# Fitting a nanobody to an Imm33 domain protein

How does a binder grip a surface where hydrophobic side chains lie among charges and exposed backbone? It has to cover the nonpolar atoms without stripping water from polar groups that find no new partner. That is the problem posed by this site on a bacterial immunity protein Imm33 domain-containing protein, where a proline-containing helical stretch is flanked by loops.

The target sequence is: MGSNNYKLKSQDIKELVPSMGYCYASDTITVDGMKVGYMYREIRDDNDDSGWRFLSGTETEEYVEDDTNSMFFEVNVIANYDPAIIPYLKMRVGTELERVEGTDTFQAVEPE

The starting nanobody (VHH) is: EVQLVESGGGLVQAGGSLRLSCVASGIDLENSVMAWYRQPPGNERDWVATILDDVTVYADSVKGRFTVSRDNAKNTLYLQMNSLEPEDTATYYCWDANHMIWGQGTLVTVSS

Predicted structure:
Amino acid sequence: MGSNNYKLKSQDIKELVPSMGYCYASDTITVDGMKVGYMYREIRDDNDDSGWRFLSGTETEEYVEDDTNSMFFEVNVIANYDPAIIPYLKMRVGTELERVEGTDTFQAVEPE
Amino acid sequence: EVQLVESGGGLVQAGGSLRLSCVASGIDLENSVMAWYRQPPGNERDWVATILDDVTVYADSVKGRFTVSRDNAKNTLYLQMNSLEPEDTATYYCWDANHMIWGQGTLVTVSS
Repeated sequence: MGSNNYKLKSQDIKELVPSMGYCYASDTITVDGMKVGYMYREIRDDNDDSGWRFLSGTETEEYVEDDTNSMFFEVNVIANYDPAIIPYLKMRVGTELERVEGTDTFQAVEPE
Repeated sequence: EVQLVESGGGLVQAGGSLRLSCVASGIDLENSVMAWYRQPPGNERDWVATILDDVTVYADSVKGRFTVSRDNAKNTLYLQMNSLEPEDTATYYCWDANHMIWGQGTLVTVSS
């Protein structure tokens, strides 16, 4: 399904990471152009799923609960949108990271 | 057993160049995702550049001025920094994503 709303076109996507399957990403990143603010890796739905899920961190609960506000992509596509995520992509299932405000660095989400 | 050791930092005038090295022991850099981060005085650590295989990616603030490279025979990661600016003043760290380890850092001070 082609969407004219995506910020990057297929011709602009470079191979930055080897194939590691698909991920889900919020439209706030791919359509609205926001940086990844929150990323987590959950148990895969199938063998082609990397487990990675990407949010800008601006989403409301209602936004996230609506499946039409996100789409699946190859992980490499999201790496093109925000290359700052690349150092973390090999981290294990259960990883939950948030961007440190004002930087391109991520840190573990900690309970208080 | 596993270590990253940065070196090559120092005092340099604006417009100058430095080359940082990160020597690894106990690991094989060839198959690792490696990155450089920097921490300006009084600020958070921030991403600078990543190398994965032959692909390099850079933060916008350093594109065109910094080049990351790897010498697999010496198990060493390099950061060539050109056209340095006072805003580049920071402690620079290398990061190995596969083992999730940091080096000790090397201080770069850029004077105006």

All structures and changes in binding here come from computation, not from measurement. Residues are numbered sequentially along each chain, not by an antibody scheme.

In the starting model, the binder's CDR2 lies against the target loop from Leu16 to Pro18, while CDR1 and CDR3 meet the region around target Pro87, Lys90 and Met91. Framework residues reach target Pro83, Ala84, Tyr88 and the loop from Val100 to Thr105. Each trial makes one or more substitutions in the reference, meaning the best binder so far, and is judged against it.

## Target Lys90 and the Leu16 loop

Trial 1 installs N98D in CDR3, and the result is predicted to be a superior binder. The binder's Asn98 only grazes target Lys90, whereas Asp98 rests against it and forms a salt bridge. The two side chains are nearly the same size, so the gain probably comes from the added negative charge. This variant becomes the reference.

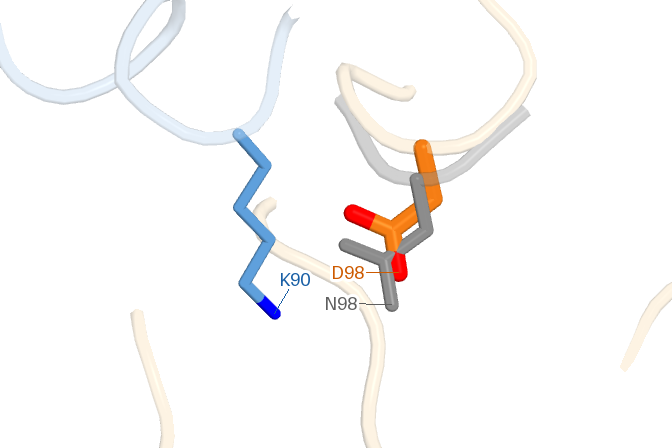
N98D beside target Lys90, with the old side chain in gray, the new one in orange and the target in blue. Dashes in these pictures mark polar contacts in a single prediction; a bond that most other predictions lack is treated as absent in the text.

Should L52R and D98S be made, as in trial 2, recognition of the target is expected to deteriorate sharply. In the reference, CDR2 Leu52 brushes target Leu16 and binder Asp98 pairs with target Lys90; the variant cannot be placed reliably. Serine gives up the charge and arginine brings one to a largely nonpolar patch, so either could be responsible.

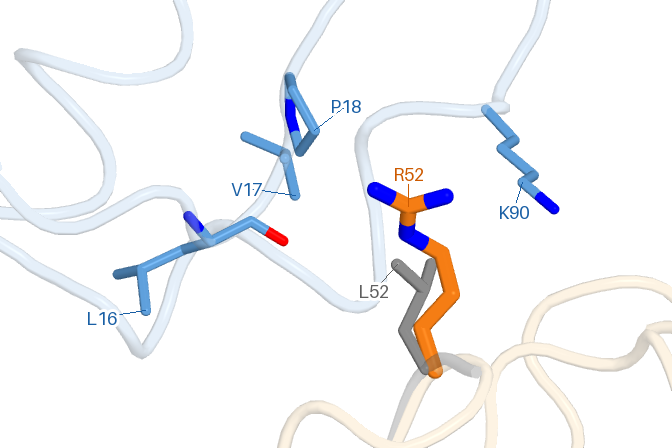
L52R overlaid on the reference pose, with target Leu16, Val17, Pro18 and Lys90.

In trial 3, the combination of L52A, V57S and A97N greatly hinders predicted binding. Besides the light contact of binder Leu52, it disturbs CDR2 Val57, which covers target Leu16 and Pro83, and CDR3 Ala97, which sits on target Pro87. No convincing complex emerges. Lost hydrophobic contact is a plausible cause, though the substitutions cannot be separated.

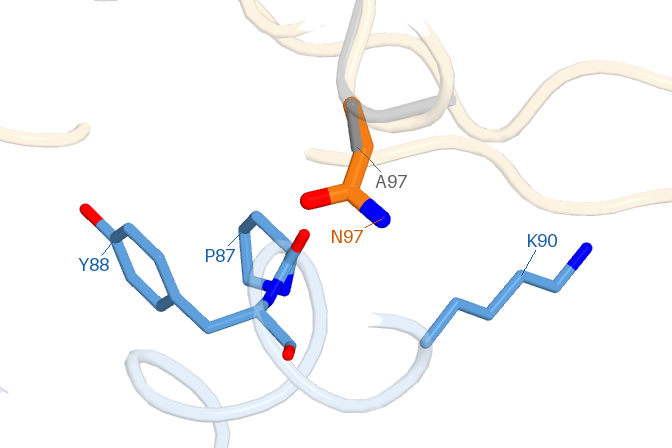
A97N superimposed on the reference pose, near target Pro87, Tyr88 and Lys90.

With V55D installed in trial 4, the binder is predicted to be far inferior. CDR2 Val55 leans on target Leu16, and with aspartate there the binding arrangement becomes uncertain. A carboxylate is a poor partner for leucine and may also be repelled by nearby target Glu15.

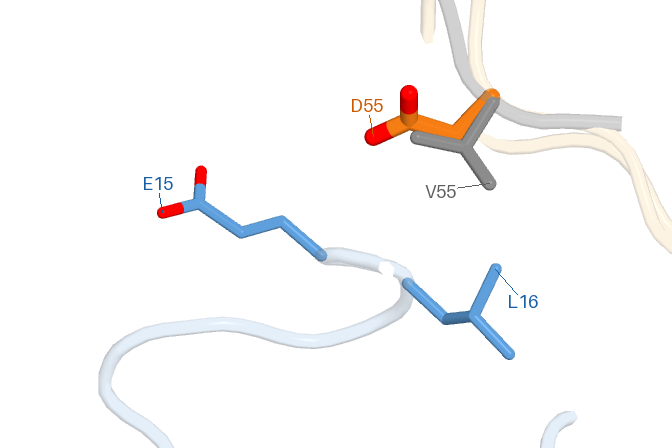
V55D overlaid on the reference pose, with target Glu15 and Leu16.

Should V33I, V55L and M100Q be made together, as in trial 5, modelled recognition improves. In CDR1, Val33 only skims target Ile86, Pro87 and Lys90, while the larger Ile33 settles against the latter two. Binder Leu55 extends the contact with target Leu16 to Glu15 and Val17, and CDR3 Gln100 lies on target Met91 as methionine does.

Elsewhere, binder Asn31 gains a backbone hydrogen bond to target Lys90, and binder Ala35 meets target Pro87. Fuller packing may explain the gain, but no single substitution can claim it. All three enter the reference.

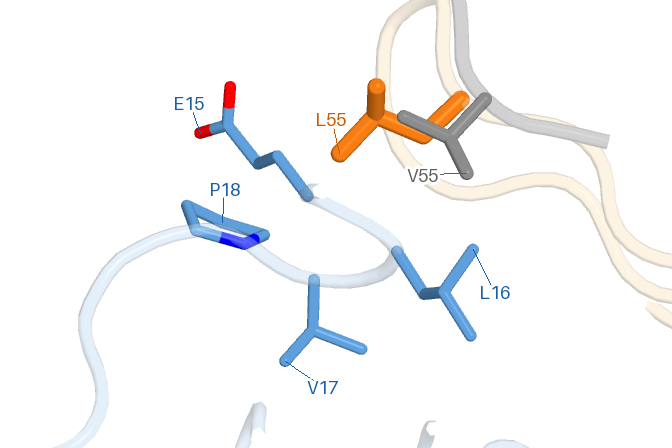
V55L beside target Glu15, Leu16, Val17 and Pro18.

## Around target Pro87 and Met91

In trial 6, the set of I33T, L52E and V57I strongly hinders computed binding. The reference has binder Ile33 on target Pro87 and Lys90, binder Leu52 on target Val17 and Pro18, and binder Val57 on target Leu16, Pro83 and Ile86. The variant finds no dependable placement. Two of these side chains turn polar and the third grows, and any of them might spoil the fit.

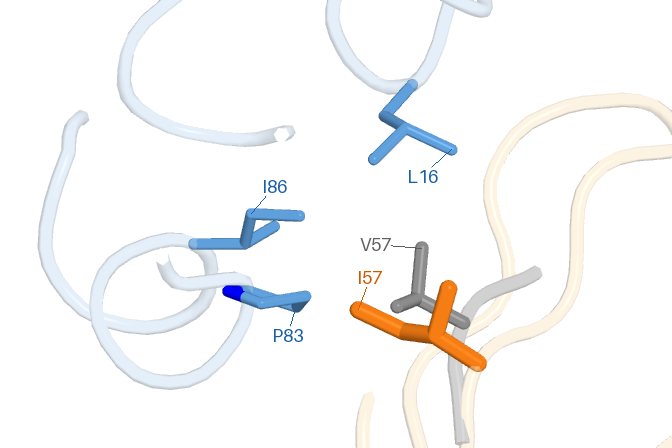
V57I with target Leu16, Pro83 and Ile86.

With I33F installed in trial 7, the model gives an inferior binder. The ring keeps contact with target Lys90 but trades target Pro87 for Ile86. Binder Trp95 gains contact with target Pro87, Tyr88 and Met91, yet binder Asn31 loses its hydrogen bond and binder Leu52 leaves target Val17. The bulkier residue seems to shift the interface at a net cost.

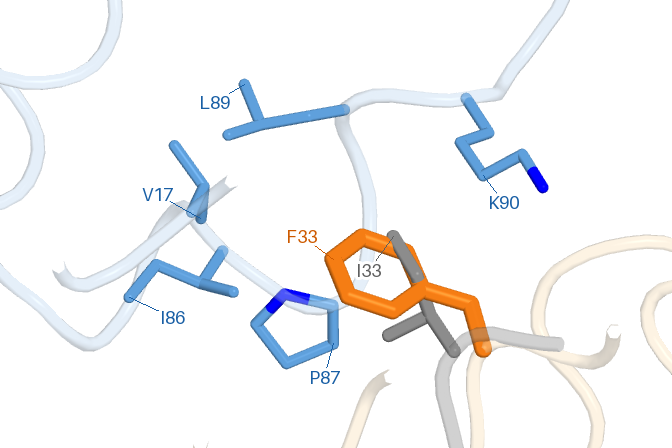
I33F among target Val17, Ile86, Pro87, Leu89 and Lys90.

Should A97E be made, as in trial 8, predicted recognition deteriorates severely. Binder Ala97 lies just within reach of target Pro87, and the glutamate variant yields no trustworthy complex. A light contact need not mean spare room: a long, charged side chain may lack both space and water here.

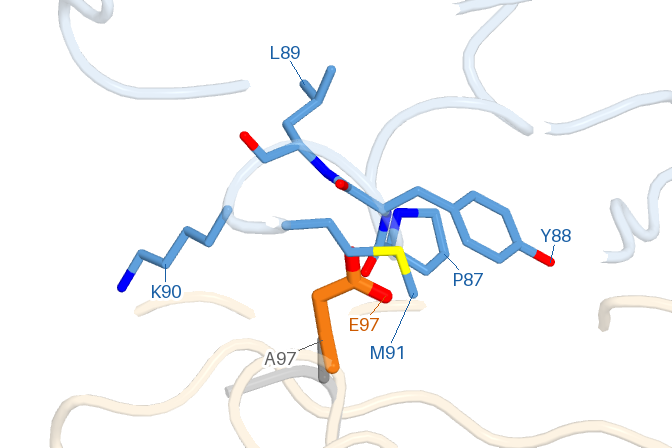
A97E overlaid on the reference pose, with target Pro87 through Met91.

In trial 9, Q100F is computed to hinder binding greatly. Both glutamine and phenylalanine at this CDR3 position rest on target Met91, so the contacts do not explain the loss. Offering methionine an aromatic neighbor is no guarantee of a gain.

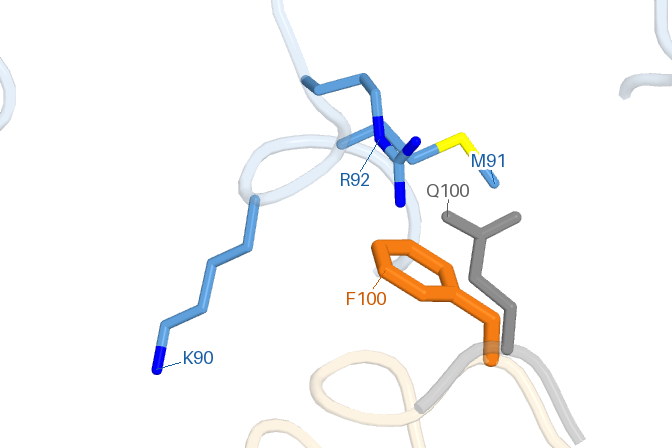
Q100F beside target Lys90, Met91 and Arg92.

## CDR2 along the target loop from Glu15 to Pro18

With L52V and L55R installed in trial 10, the binder is expected to prove superior. The shorter Val52 keeps target Val17 and releases Pro18. Binder Arg55 gives up leucine's contact with target Val17, but stays against target Glu15 and Leu16 and hydrogen-bonds to the backbone of both. The hydrogen bond from binder Asn31 to target Lys90 is lost.

Arginine plausibly suits this loop by offering a nonpolar stem and a positive tip near an acidic residue, although its share of the gain is not isolated. Both substitutions join the reference.

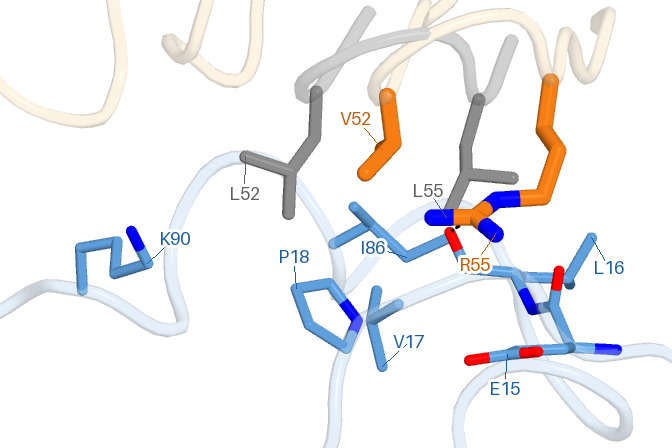
L55R and L52V with target Glu15 through Pro18, Ile86 and Lys90.

Should R55F and A97M be made, as in trial 11, recognition is predicted to deteriorate steeply. No well-defined complex results. Phenylalanine lacks arginine's charge and cannot reproduce its hydrogen bonds to the target backbone, while methionine may crowd target Pro87 where alanine fits. Either or both could matter.

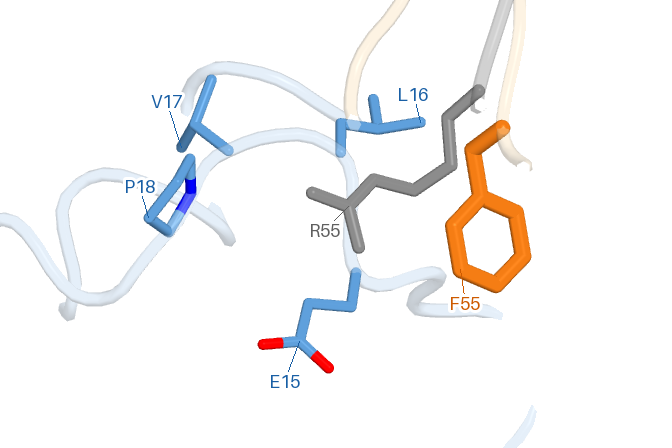
R55F beside target Glu15, Leu16, Val17 and Pro18.

In trial 12, V52Q severely hinders modelled binding. Binder Val52 makes a nonpolar contact with target Val17, and with glutamine the binder's placement is left unresolved. A longer side chain ending in an amide probably sheds water here without finding a compensating hydrogen bond.

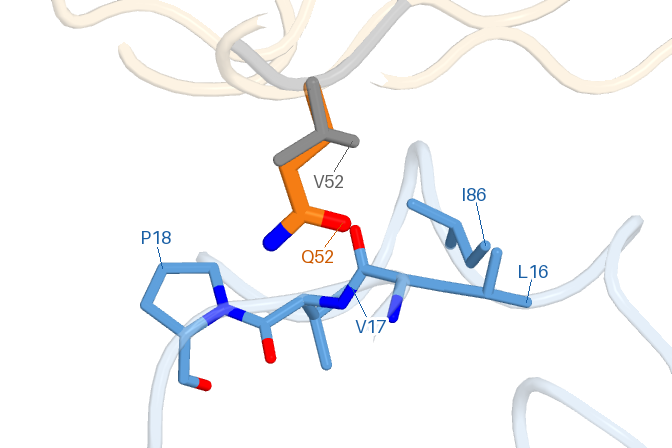
V52Q superimposed on the reference pose, with target Leu16, Val17, Pro18 and Ile86.

## CDR1 and CDR3 over the target's helical stretch

With I33L, A59T and D98G installed in trial 13, the prediction is a far inferior binder. In the reference, binder Ile33 contacts target Ile86 and Lys90, CDR2 Ala59 grazes target Asp104, and binder Asp98 holds the salt bridge. The variant has no reliable bound arrangement. Losing the charge likely contributes, but altered branching at position 33 or added bulk at 59 may too.

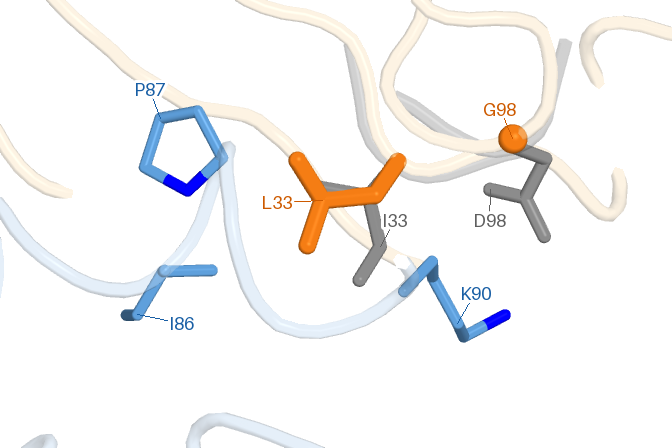
I33L and D98G overlaid on the reference pose, with target Ile86, Pro87 and Lys90.

Should A35W be made, as in trial 14, computed recognition deteriorates drastically. The methyl group of CDR1 Ala35 sits directly against target Pro87, and the tryptophan variant cannot be seated with any certainty. An indole ring is probably much too large for that gap.

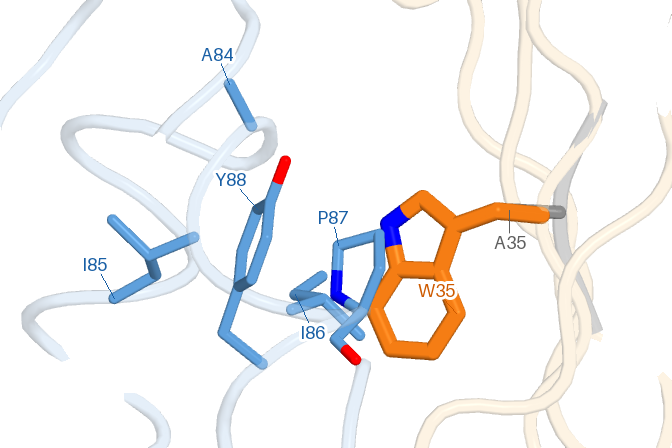
A35W superimposed on the reference pose, with target Ala84 through Tyr88.

In trial 15, D98Q is predicted to hinder binding. Binder Gln98 loses the salt bridge to target Lys90 and keeps no lasting contact, while binder Ala97 slips off target Pro87. Binder Asn31 regains its hydrogen bond, and binder Ile33 and Glu44 pick up target Pro87 and Thr103, respectively, without making up the difference. Aspartate now outperforms both neutral amides, which supports a role for its charge.

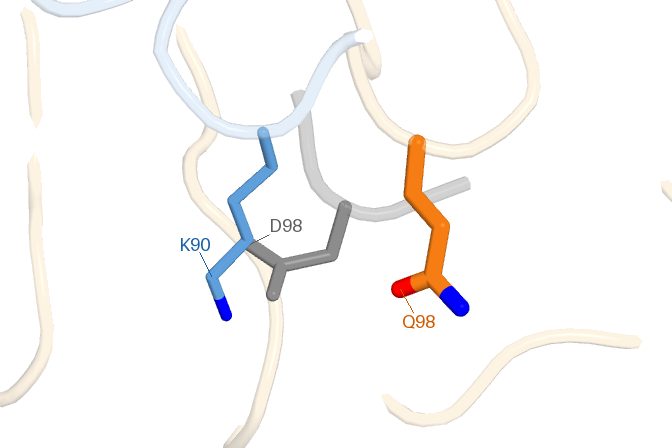
D98Q beside target Lys90.

With V57L and A97H installed in trial 16, the binder is expected to be much inferior. Both substitutions enlarge side chains that already touch the target, at Leu16 and Pro83 for the first and Pro87 for the second. No credible complex is obtained. Crowding would fit the other replacements of binder Ala97, though leucine may share the blame.

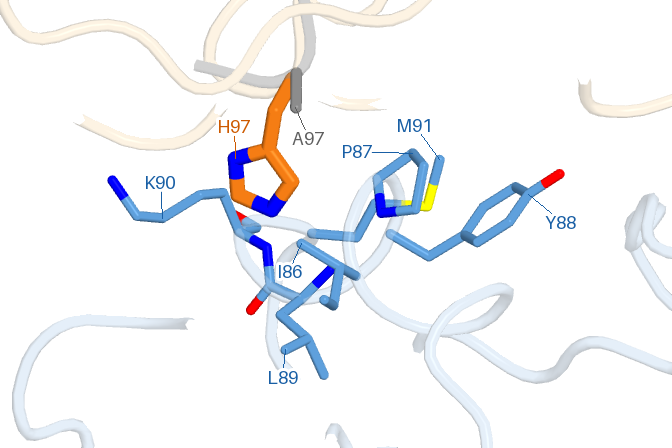
A97H overlaid on the reference pose, with target Ile86 through Met91.

## Side chains facing target Glu15 and Val17

Should R55K be made, as in trial 17, predicted recognition continues essentially unaltered. Lysine only brushes target Glu15 and Leu16 and lacks arginine's hydrogen bonds to their backbone. Those bonds therefore seem dispensable, and the shared positive charge may count for more. The reference keeps Arg55.

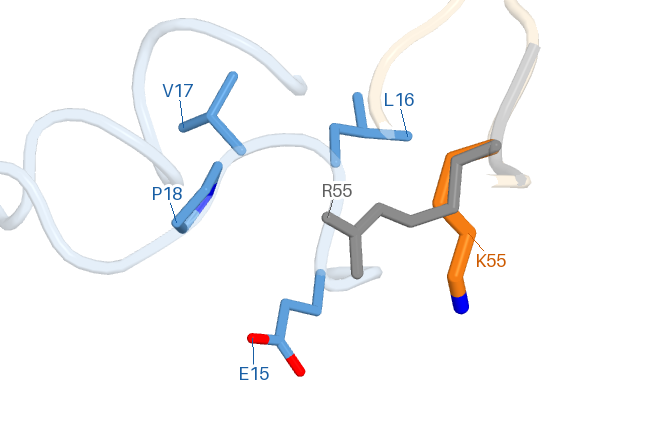
R55K with target Glu15, Leu16, Val17 and Pro18.

In trial 18, pairing R55I with Q100G greatly hinders computed binding. Binder Ile55 still lies against target Glu15 and Leu16, but without the charge or hydrogen bonds, and binder Gly100 loses hold of target Met91. A new contact between binder Val52 and target Pro18 does not compensate. The cost cannot be divided between the substitutions.

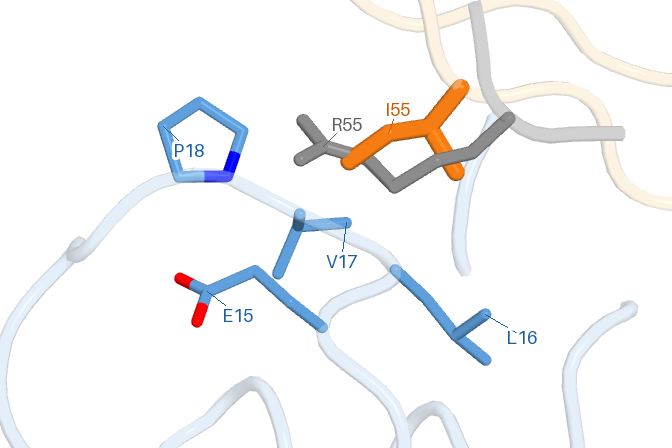
R55I beside target Glu15, Leu16, Val17 and Pro18.

With V52M installed in trial 19, the binder is modelled as inferior. Methionine retains valine's contact with target Val17 and adds Pro18, so contacts alone do not account for the decline. One possibility is that its flexible chain costs more to immobilize than compact valine.

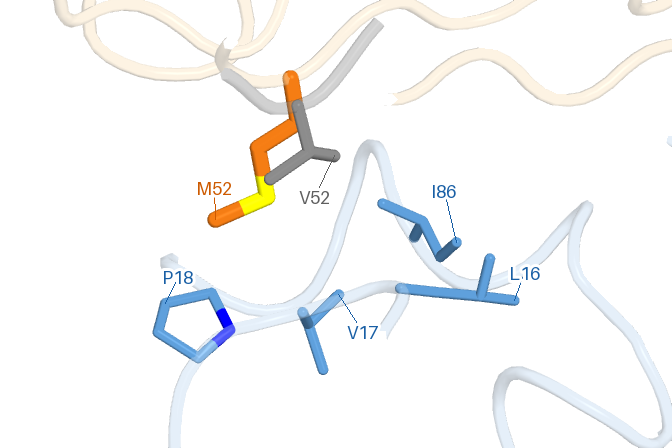
V52M with target Leu16, Val17, Pro18 and Ile86.

## The whole interface

The best design is the reference from trial 10. It carries V33I, L52V, V55R, N98D and M100Q, has a confidently modelled interface, and is predicted to bind far better than the starting nanobody.

Its sequence is: EVQLVESGGGLVQAGGSLRLSCVASGIDLENSIMAWYRQPPGNERDWVATIVDDRTVYADSVKGRFTVSRDNAKNTLYLQMNSLEPEDTATYYCWDADHQIWGQGTLVTVSS

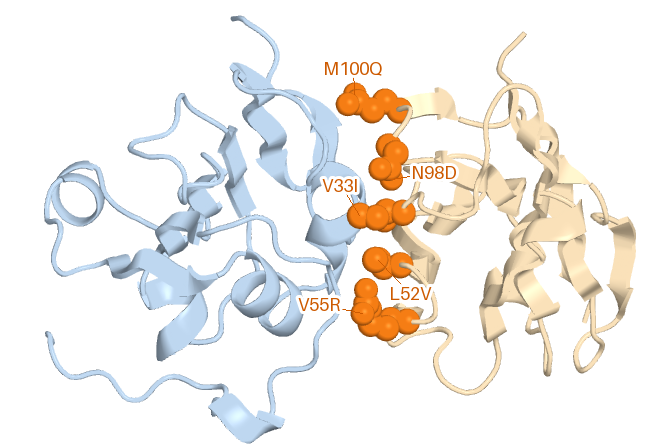
The final complex, with the target in pale blue, the binder in pale orange and the side chains that differ from the start as orange spheres.

The predictions favor compact nonpolar side chains over the target's hydrophobic residues. Binder positions 35 and 97 do best as alanine against target Pro87. Among the residues tried, the favored design has isoleucine at 33 against target Ile86 and Lys90, valine at 52 against target Val17, and valine at 57 against target Leu16 and Pro83, although position 57 is never varied alone.

Around these contacts, the predictions favor complementary charges: aspartate at binder position 98 for target Lys90, and arginine or lysine at 55 near target Glu15. Glutamine at 100 serves against target Met91. The modelled interface also rests on binder Tyr37, Glu44 through Trp47, and Trp95, which supply packing and hydrogen bonds but are never substituted.

The predictions argue against added bulk at binder positions 35 and 97, phenylalanine at 33 or 100, an acid at 55 or 97, glutamine or methionine at 52, and losing the charge at 98. For this target, they favor close fit and matched charge over larger side chains that merely touch more residues.